Minibinder designs against an excisionase family DNA binding protein from Betaproteobacteria

Target sequence: MNIELTAAIVRALEIHAARHPRPAHVTITQAAEMLELSRNTVGKMVRHGTFKLNRCGLIPIEQVDAALQPV

Starting binder sequence: MSDSEKLMEKLEKFLEVSEKIYAMKKEGYSKKEMLKVYKELKRRFRDFQRQIKKMKFPPEDVRLIYRKMEMIMRDDLLLILSS

Here is the predicted structure of the unmutated complex.
């Protein structure tokens, strides 16, 4: 089937990702733009506990990643 | 060109646009300029999706590939917005 092709694609994507480290945290405004949601909607997500702010008032990037997972 | 070669070409184009965004950030381009290139990144992702849908991949492989490409796109958007 396409097992070797899948592996080649994944390897290329992983190499690209590894070359470009990302910030660990983002602002509410940044998260809203990344998620294509309004800042008000992301603010509601913080209030409801979907996003949990760190001590500096920022959203850990892992939480934005989790919100992007397909259902 | 074979379907496999077409797919890899579209992947390469997607990754080239992502690399361009990183280069633009290093060179001091504005958010507005980089967001225009981000629209092209989204277009390249759609081109890739159209090609892979013509091919018989296991559904779990497609989901894995899409997740990794979407993470790259979100990381690129974060880069743009952090300037």

Every structure and binding outcome described here comes from computation, not experiment.

1. Threonine in place of binder Val17 is predicted to be neutral relative to the starting design, which serves as the reference until another design scores above it. Neither side chain keeps a contact with the target from this spot on helix 1. Valine stays.

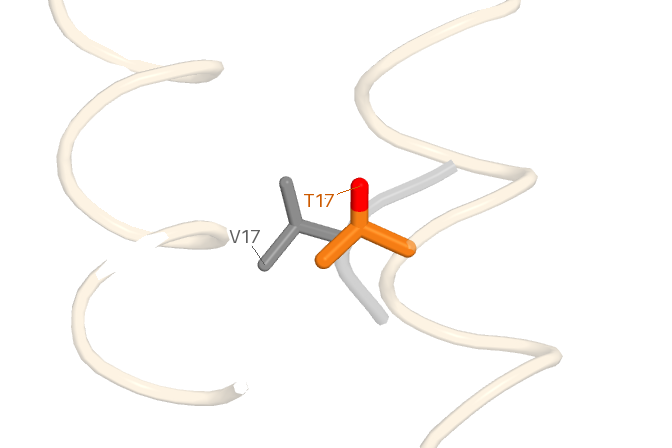
Threonine in place of Val17, with the old side chain gray and the new one orange; target residues, blue in close-ups, are too distant to appear here. These views use one predicted model apiece and draw its polar contacts as dashes; the text goes by what most predictions agree on, which may be fewer bonds.

2. With methionine in place of Leu15 and threonine in place of Tyr22, both on helix 1, predicted affinity falls. Leu15 lies against target His16, and methionine also reaches Ala12 and Leu13. Thr22 keeps tyrosine's contact with target His20 and adds a hydrogen bond to it. However, binder Glu19 loses its hydrogen bond to target His16, which may outweigh these gains. Neither replacement can be blamed alone, and both are dropped.

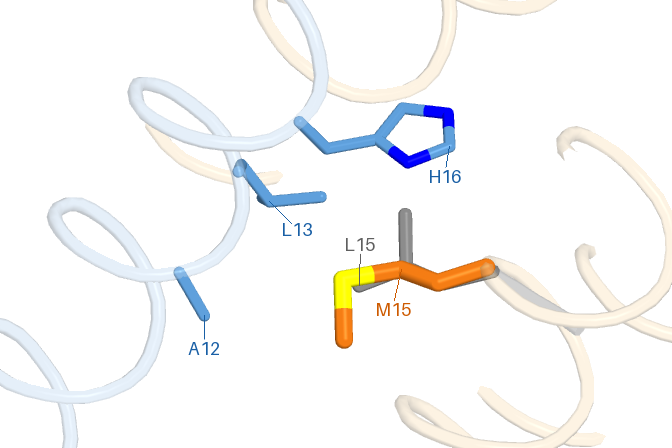
Methionine in place of Leu15, with target Ala12, Leu13 and His16.

3. Arginine in place of both Tyr22 and Lys26 leaves predicted affinity about level. Arg22 rests against target His20 as tyrosine does, so its long side chain may stand in for the ring. Position 26, further along helix 1, has no lasting target contact with either residue. The reference is unchanged.

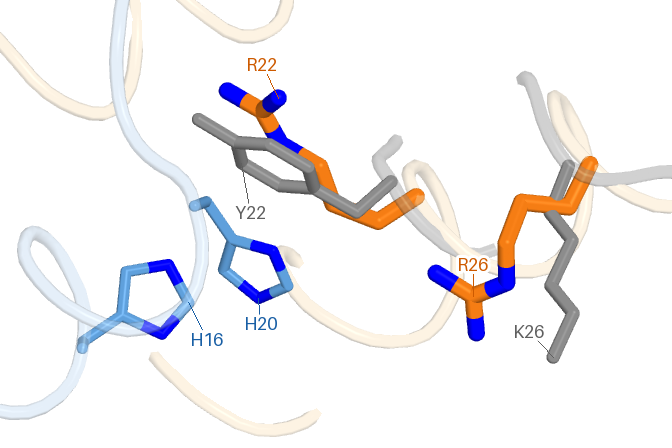
Arginine in place of Tyr22 and Lys26, with target His16 and His20.

4. Leucine in place of Asp61, on helix 3, is predicted to be neutral. It still touches target Thr6 but cannot make aspartate's hydrogen bond to it. Contacts from binder Phe57 to target Thr6 and from binder Lys68 to target Glu14 also lapse. The hydrogen bond appears dispensable, but the replacement is not kept.

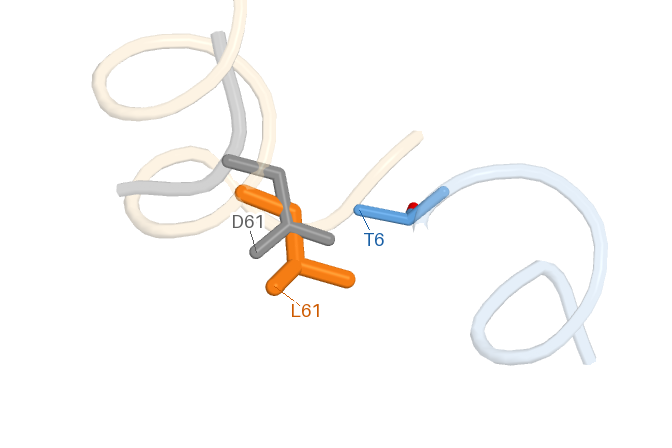
Leucine in place of Asp61, with target Thr6.

5. The design with serine in place of Leu81 scores above the reference. At the end of helix 3, leucine contacts target Gln30 and Glu33, and its backbone hydrogen-bonds to Gln30. Serine keeps only the Glu33 contact, but others appear: binder Lys31 forms a salt bridge with target Glu33, while binder Met71 and Leu77 meet target Arg22 and Glu36, respectively. A small polar residue may let this end of the binder settle better against a polar surface. This design becomes the reference.

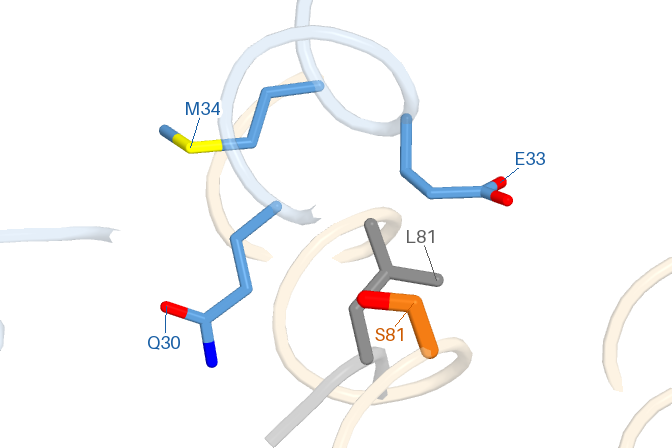
Serine in place of Leu81, with target Gln30, Glu33 and Met34.

6. Histidine in place of Arg74, on helix 3, is expected to hurt. In the reference, arginine lies against target Met34 and forms a salt bridge with target Asp65. Histidine, shorter and mostly uncharged, touches only target Leu68, and the new contacts of binder Met71 and Leu77 disappear. Lost reach and charge are the likely cause. Arginine stays.

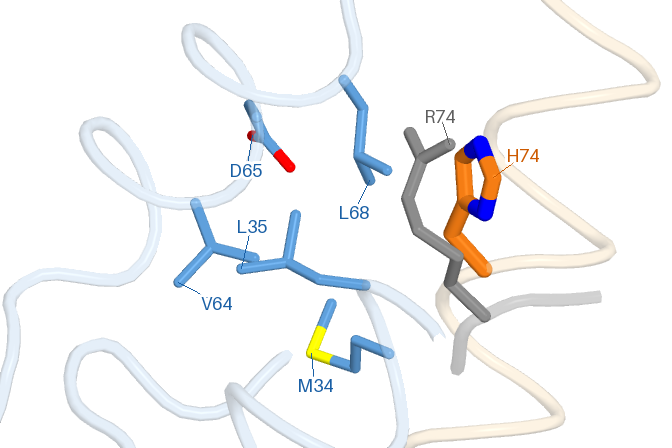
Histidine in place of Arg74, with target Met34, Leu35, Val64, Asp65 and Leu68.

7. Glutamine in place of Asp75, together with tyrosine in place of Leu77, is predicted to be deleterious. Gln75 still touches target Arg22 but trades the salt bridge for a hydrogen bond to the backbone of target His20. Tyr77 keeps target Met34 and contacts Glu33 instead of Glu36. Binder Met71 also parts from target Arg22, and binder Arg74 from target Met34. The lost charge pair is a plausible cause, though the bulkier ring could contribute. Neither replacement is kept.

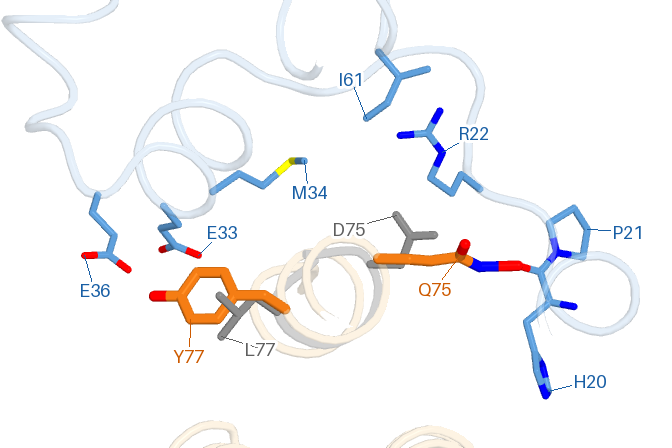
Glutamine in place of Asp75 and tyrosine in place of Leu77, with target residues including His20, Arg22, Glu33, Met34 and Glu36.

8. Predicted affinity falls with leucine in place of Arg74. Leucine retains target Met34 and adds Leu68, but cannot form the salt bridge to Asp65. Binder Met71, Leu77 and Ser81 lose their respective contacts with target Arg22, Glu36 and Glu33. Together with the histidine result, this suggests that packing alone cannot replace arginine's charged tip. The reference stands.

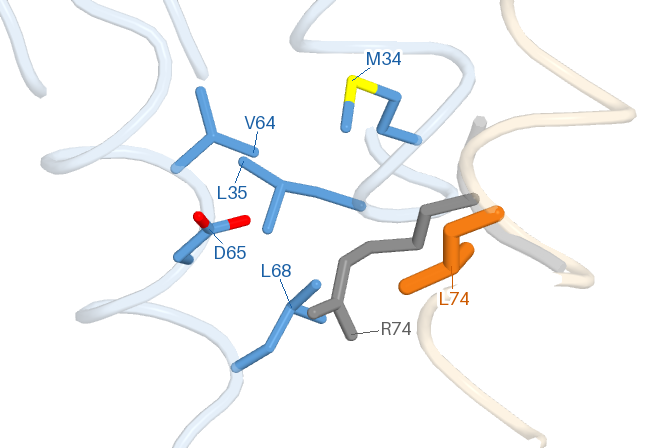
Leucine in place of Arg74, with target Met34, Leu35, Val64, Asp65 and Leu68.

9. Isoleucine in place of Met71, on helix 3, is predicted to be beneficial. Methionine touches target Arg22 and Asp65, whereas isoleucine touches only Asp65. Binder Arg67 gains a hydrogen bond to the backbone of that aspartate, while binder Lys68 and Ile72 lose contact with target Glu14 and Leu13, respectively. The shorter, branched side chain may seat the helix better near Asp65, but these mixed changes offer no clear explanation. Ile71 joins Ser81 in the reference.

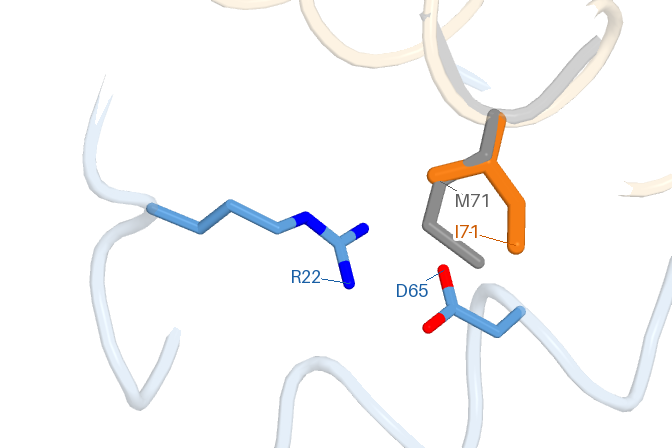
Isoleucine in place of Met71, with target Arg22 and Asp65.

10. With leucine in place of Ile65 and isoleucine in place of Arg74, the design scores far below the reference. Before the change, Ile65 contacts target Ile9, while Arg74 lies against target Met34, Leu35 and Leu68 and holds Asp65 through a salt bridge and a hydrogen bond to its backbone. The new design cannot be placed reliably on the target, so its contacts are unknown. Earlier results make the loss of arginine suspect, but Leu65 may share the blame. Both replacements are discarded.

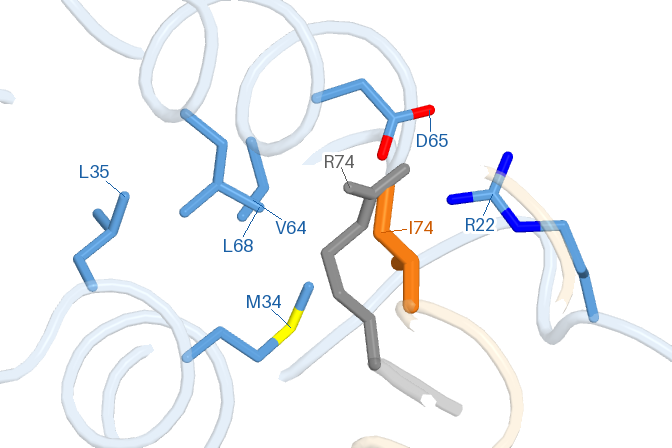
Isoleucine in place of Arg74, with target residues including Met34, Leu35, Asp65 and Leu68.

11. Leucine in place of Glu70, on helix 3, is expected to hurt. Glutamate only grazes target Leu68, and leucine is similarly marginal against Leu68 and Gln69. Binder Tyr66, Ile71 and Ile72 actually gain contacts with target Val71, Leu68 and Leu13, respectively, so the contacts do not explain the result. Glutamate stays.

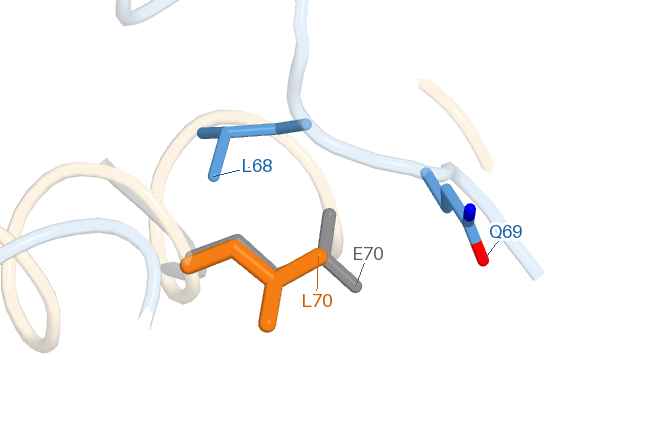
Leucine in place of Glu70, with target Leu68 and Gln69.

12. Arginine in place of Tyr22, this time alone, is predicted to be neutral. Contact with target His20 again survives. Elsewhere, binder Lys42 gains a salt bridge with target Glu36, and binder Arg67 loses its hydrogen bond to the backbone of target Asp65. Position 22 seems to accept either large side chain, and the reference keeps tyrosine.

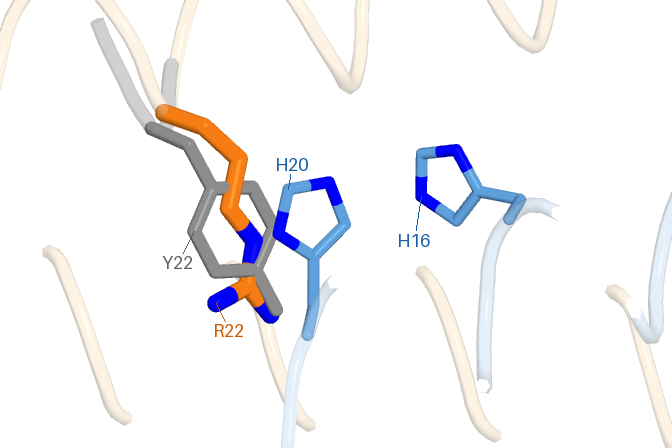
Arginine in place of Tyr22, with target His16 and His20.

13. With phenylalanine in place of both Pro58 and Ile72, predicted affinity rises. In the loop before helix 3, proline has no persistent target contact, whereas Phe58 reaches target Met1 and Ile3. Ile72 touches only target His16, while Phe72 spans Leu13, His16 and Ala17. Binder Ser4 now meets target Leu5, and binder Lys56 gains a backbone-to-backbone hydrogen bond with target Asn2. In exchange, binder Phe48 and Leu64 leave target Ile9 and Val10, and binder Asp61 loses its hydrogen bond to target Thr6. Both rings plausibly cover more nonpolar surface, though their contributions cannot be separated. Both enter the reference.

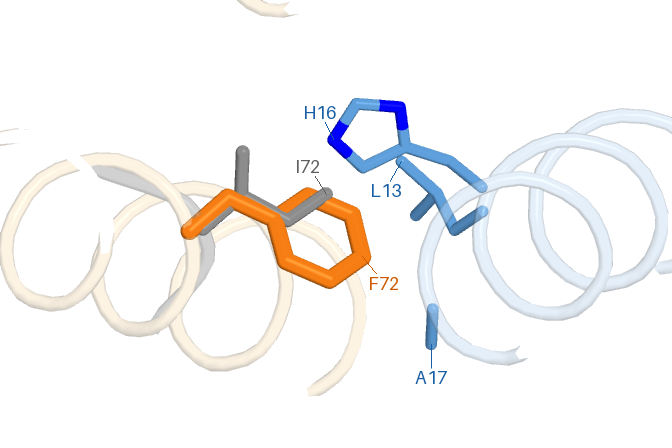
Phenylalanine in place of Ile72, with target Leu13, His16 and Ala17.

14. Alanine in place of Lys56 scores about level with the reference. This loop residue hydrogen-bonds to target Asn2 through its backbone, and alanine preserves that bonding, which probably explains why the lysine side chain is not missed. The replacement is not carried forward.

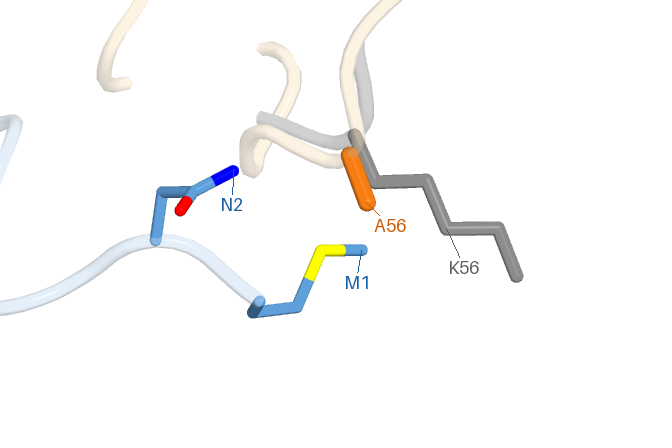
Alanine in place of Lys56, with target Met1 and Asn2.

15. Tyrosine in place of Phe58 is expected to make little difference. Either ring lies against target Met1 and Ile3, so the added hydroxyl seems to be tolerated. Binder Arg74 loses a hydrogen bond to the backbone of target Val64 without evident cost. Phenylalanine stays.

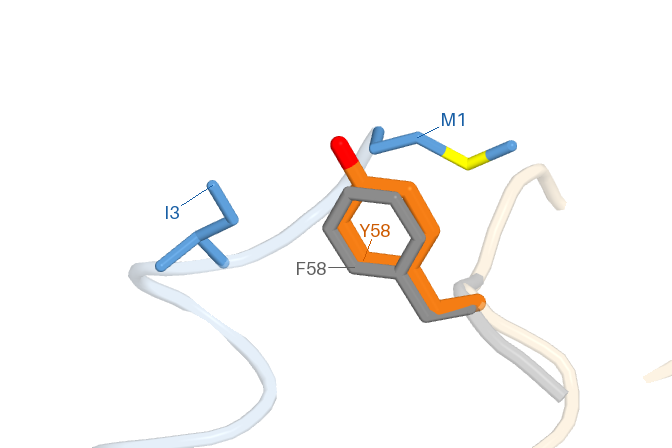
Tyrosine in place of Phe58, with target Met1 and Ile3.

16. Tyrosine in place of both Leu15 and Phe57 is predicted to be strongly deleterious. Leu15 contacts target Ala12 and His16, but Tyr15 keeps only Ala12. Phe57 nestles among target Asn2, Leu5, Thr6 and Ile9, whereas Tyr57 merely brushes Met1. Its loop neighbors suffer too: Lys56 loses the backbone-to-backbone bond with target Asn2, and Phe58 leaves target Met1 and Ile3. The snug site at 57 may have no room for a hydroxyl, or the larger residue at 15 may shift the binder. Neither replacement is kept.

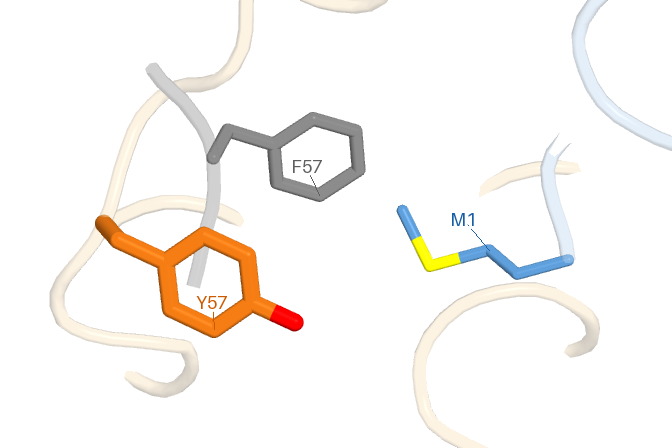
Tyrosine in place of Phe57, with target Met1 and the old binder overlaid on the new pose.

The best design overall is design 13, which scores far above the start and has a confidently predicted interface. It carries phenylalanine in place of Pro58 and Ile72, isoleucine in place of Met71, and serine in place of Leu81.

Final binder sequence: MSDSEKLMEKLEKFLEVSEKIYAMKKEGYSKKEMLKVYKELKRRFRDFQRQIKKMKFFPEDVRLIYRKMEIFMRDDLLLISSS

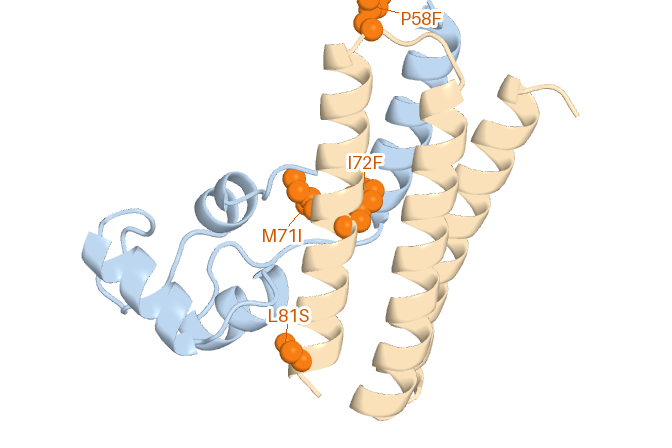
The whole final complex, with the target pale blue, the binder pale orange and side chains that differ from the start as orange spheres.

The predictions favor nonpolar coverage of the target's N-terminus and first helix. Binder Leu7, Met8, Leu11, Phe57 and Ile65 cover the patch around target Leu5 and Ile9, while binder Leu15, Met69 and Phe72 continue along target Ala12 to Ala17. Aromatic rings at binder positions 58 and 72 are favored as a pair, with tyrosine also acceptable at 58. Polar Ser18 and Glu19 on the binder supply hydrogen bonds to target His16.

Further along, the predictions favor arginine at binder position 74, whose long chain lies against target Met34, Leu35 and Leu68 and which hydrogen-bonds to the target backbone at Val64 and Asp65. Around it they favor isoleucine at 71, small polar serine at 81 and, less certainly, aspartate at 75 to pair with target Arg22. Binder Leu77 and Leu78 add nonpolar contact with target Met34.

Binder positions 17, 26, 56 and 61 tolerate the replacements tried, and 22 accepts arginine. The predictions argue against removing Arg74 or putting leucine at 70. They also disfavor Met15 with Thr22, Gln75 with Tyr77, and especially Leu65 with Ile74 and Tyr15 with Tyr57, although each of these is tested only as a pair.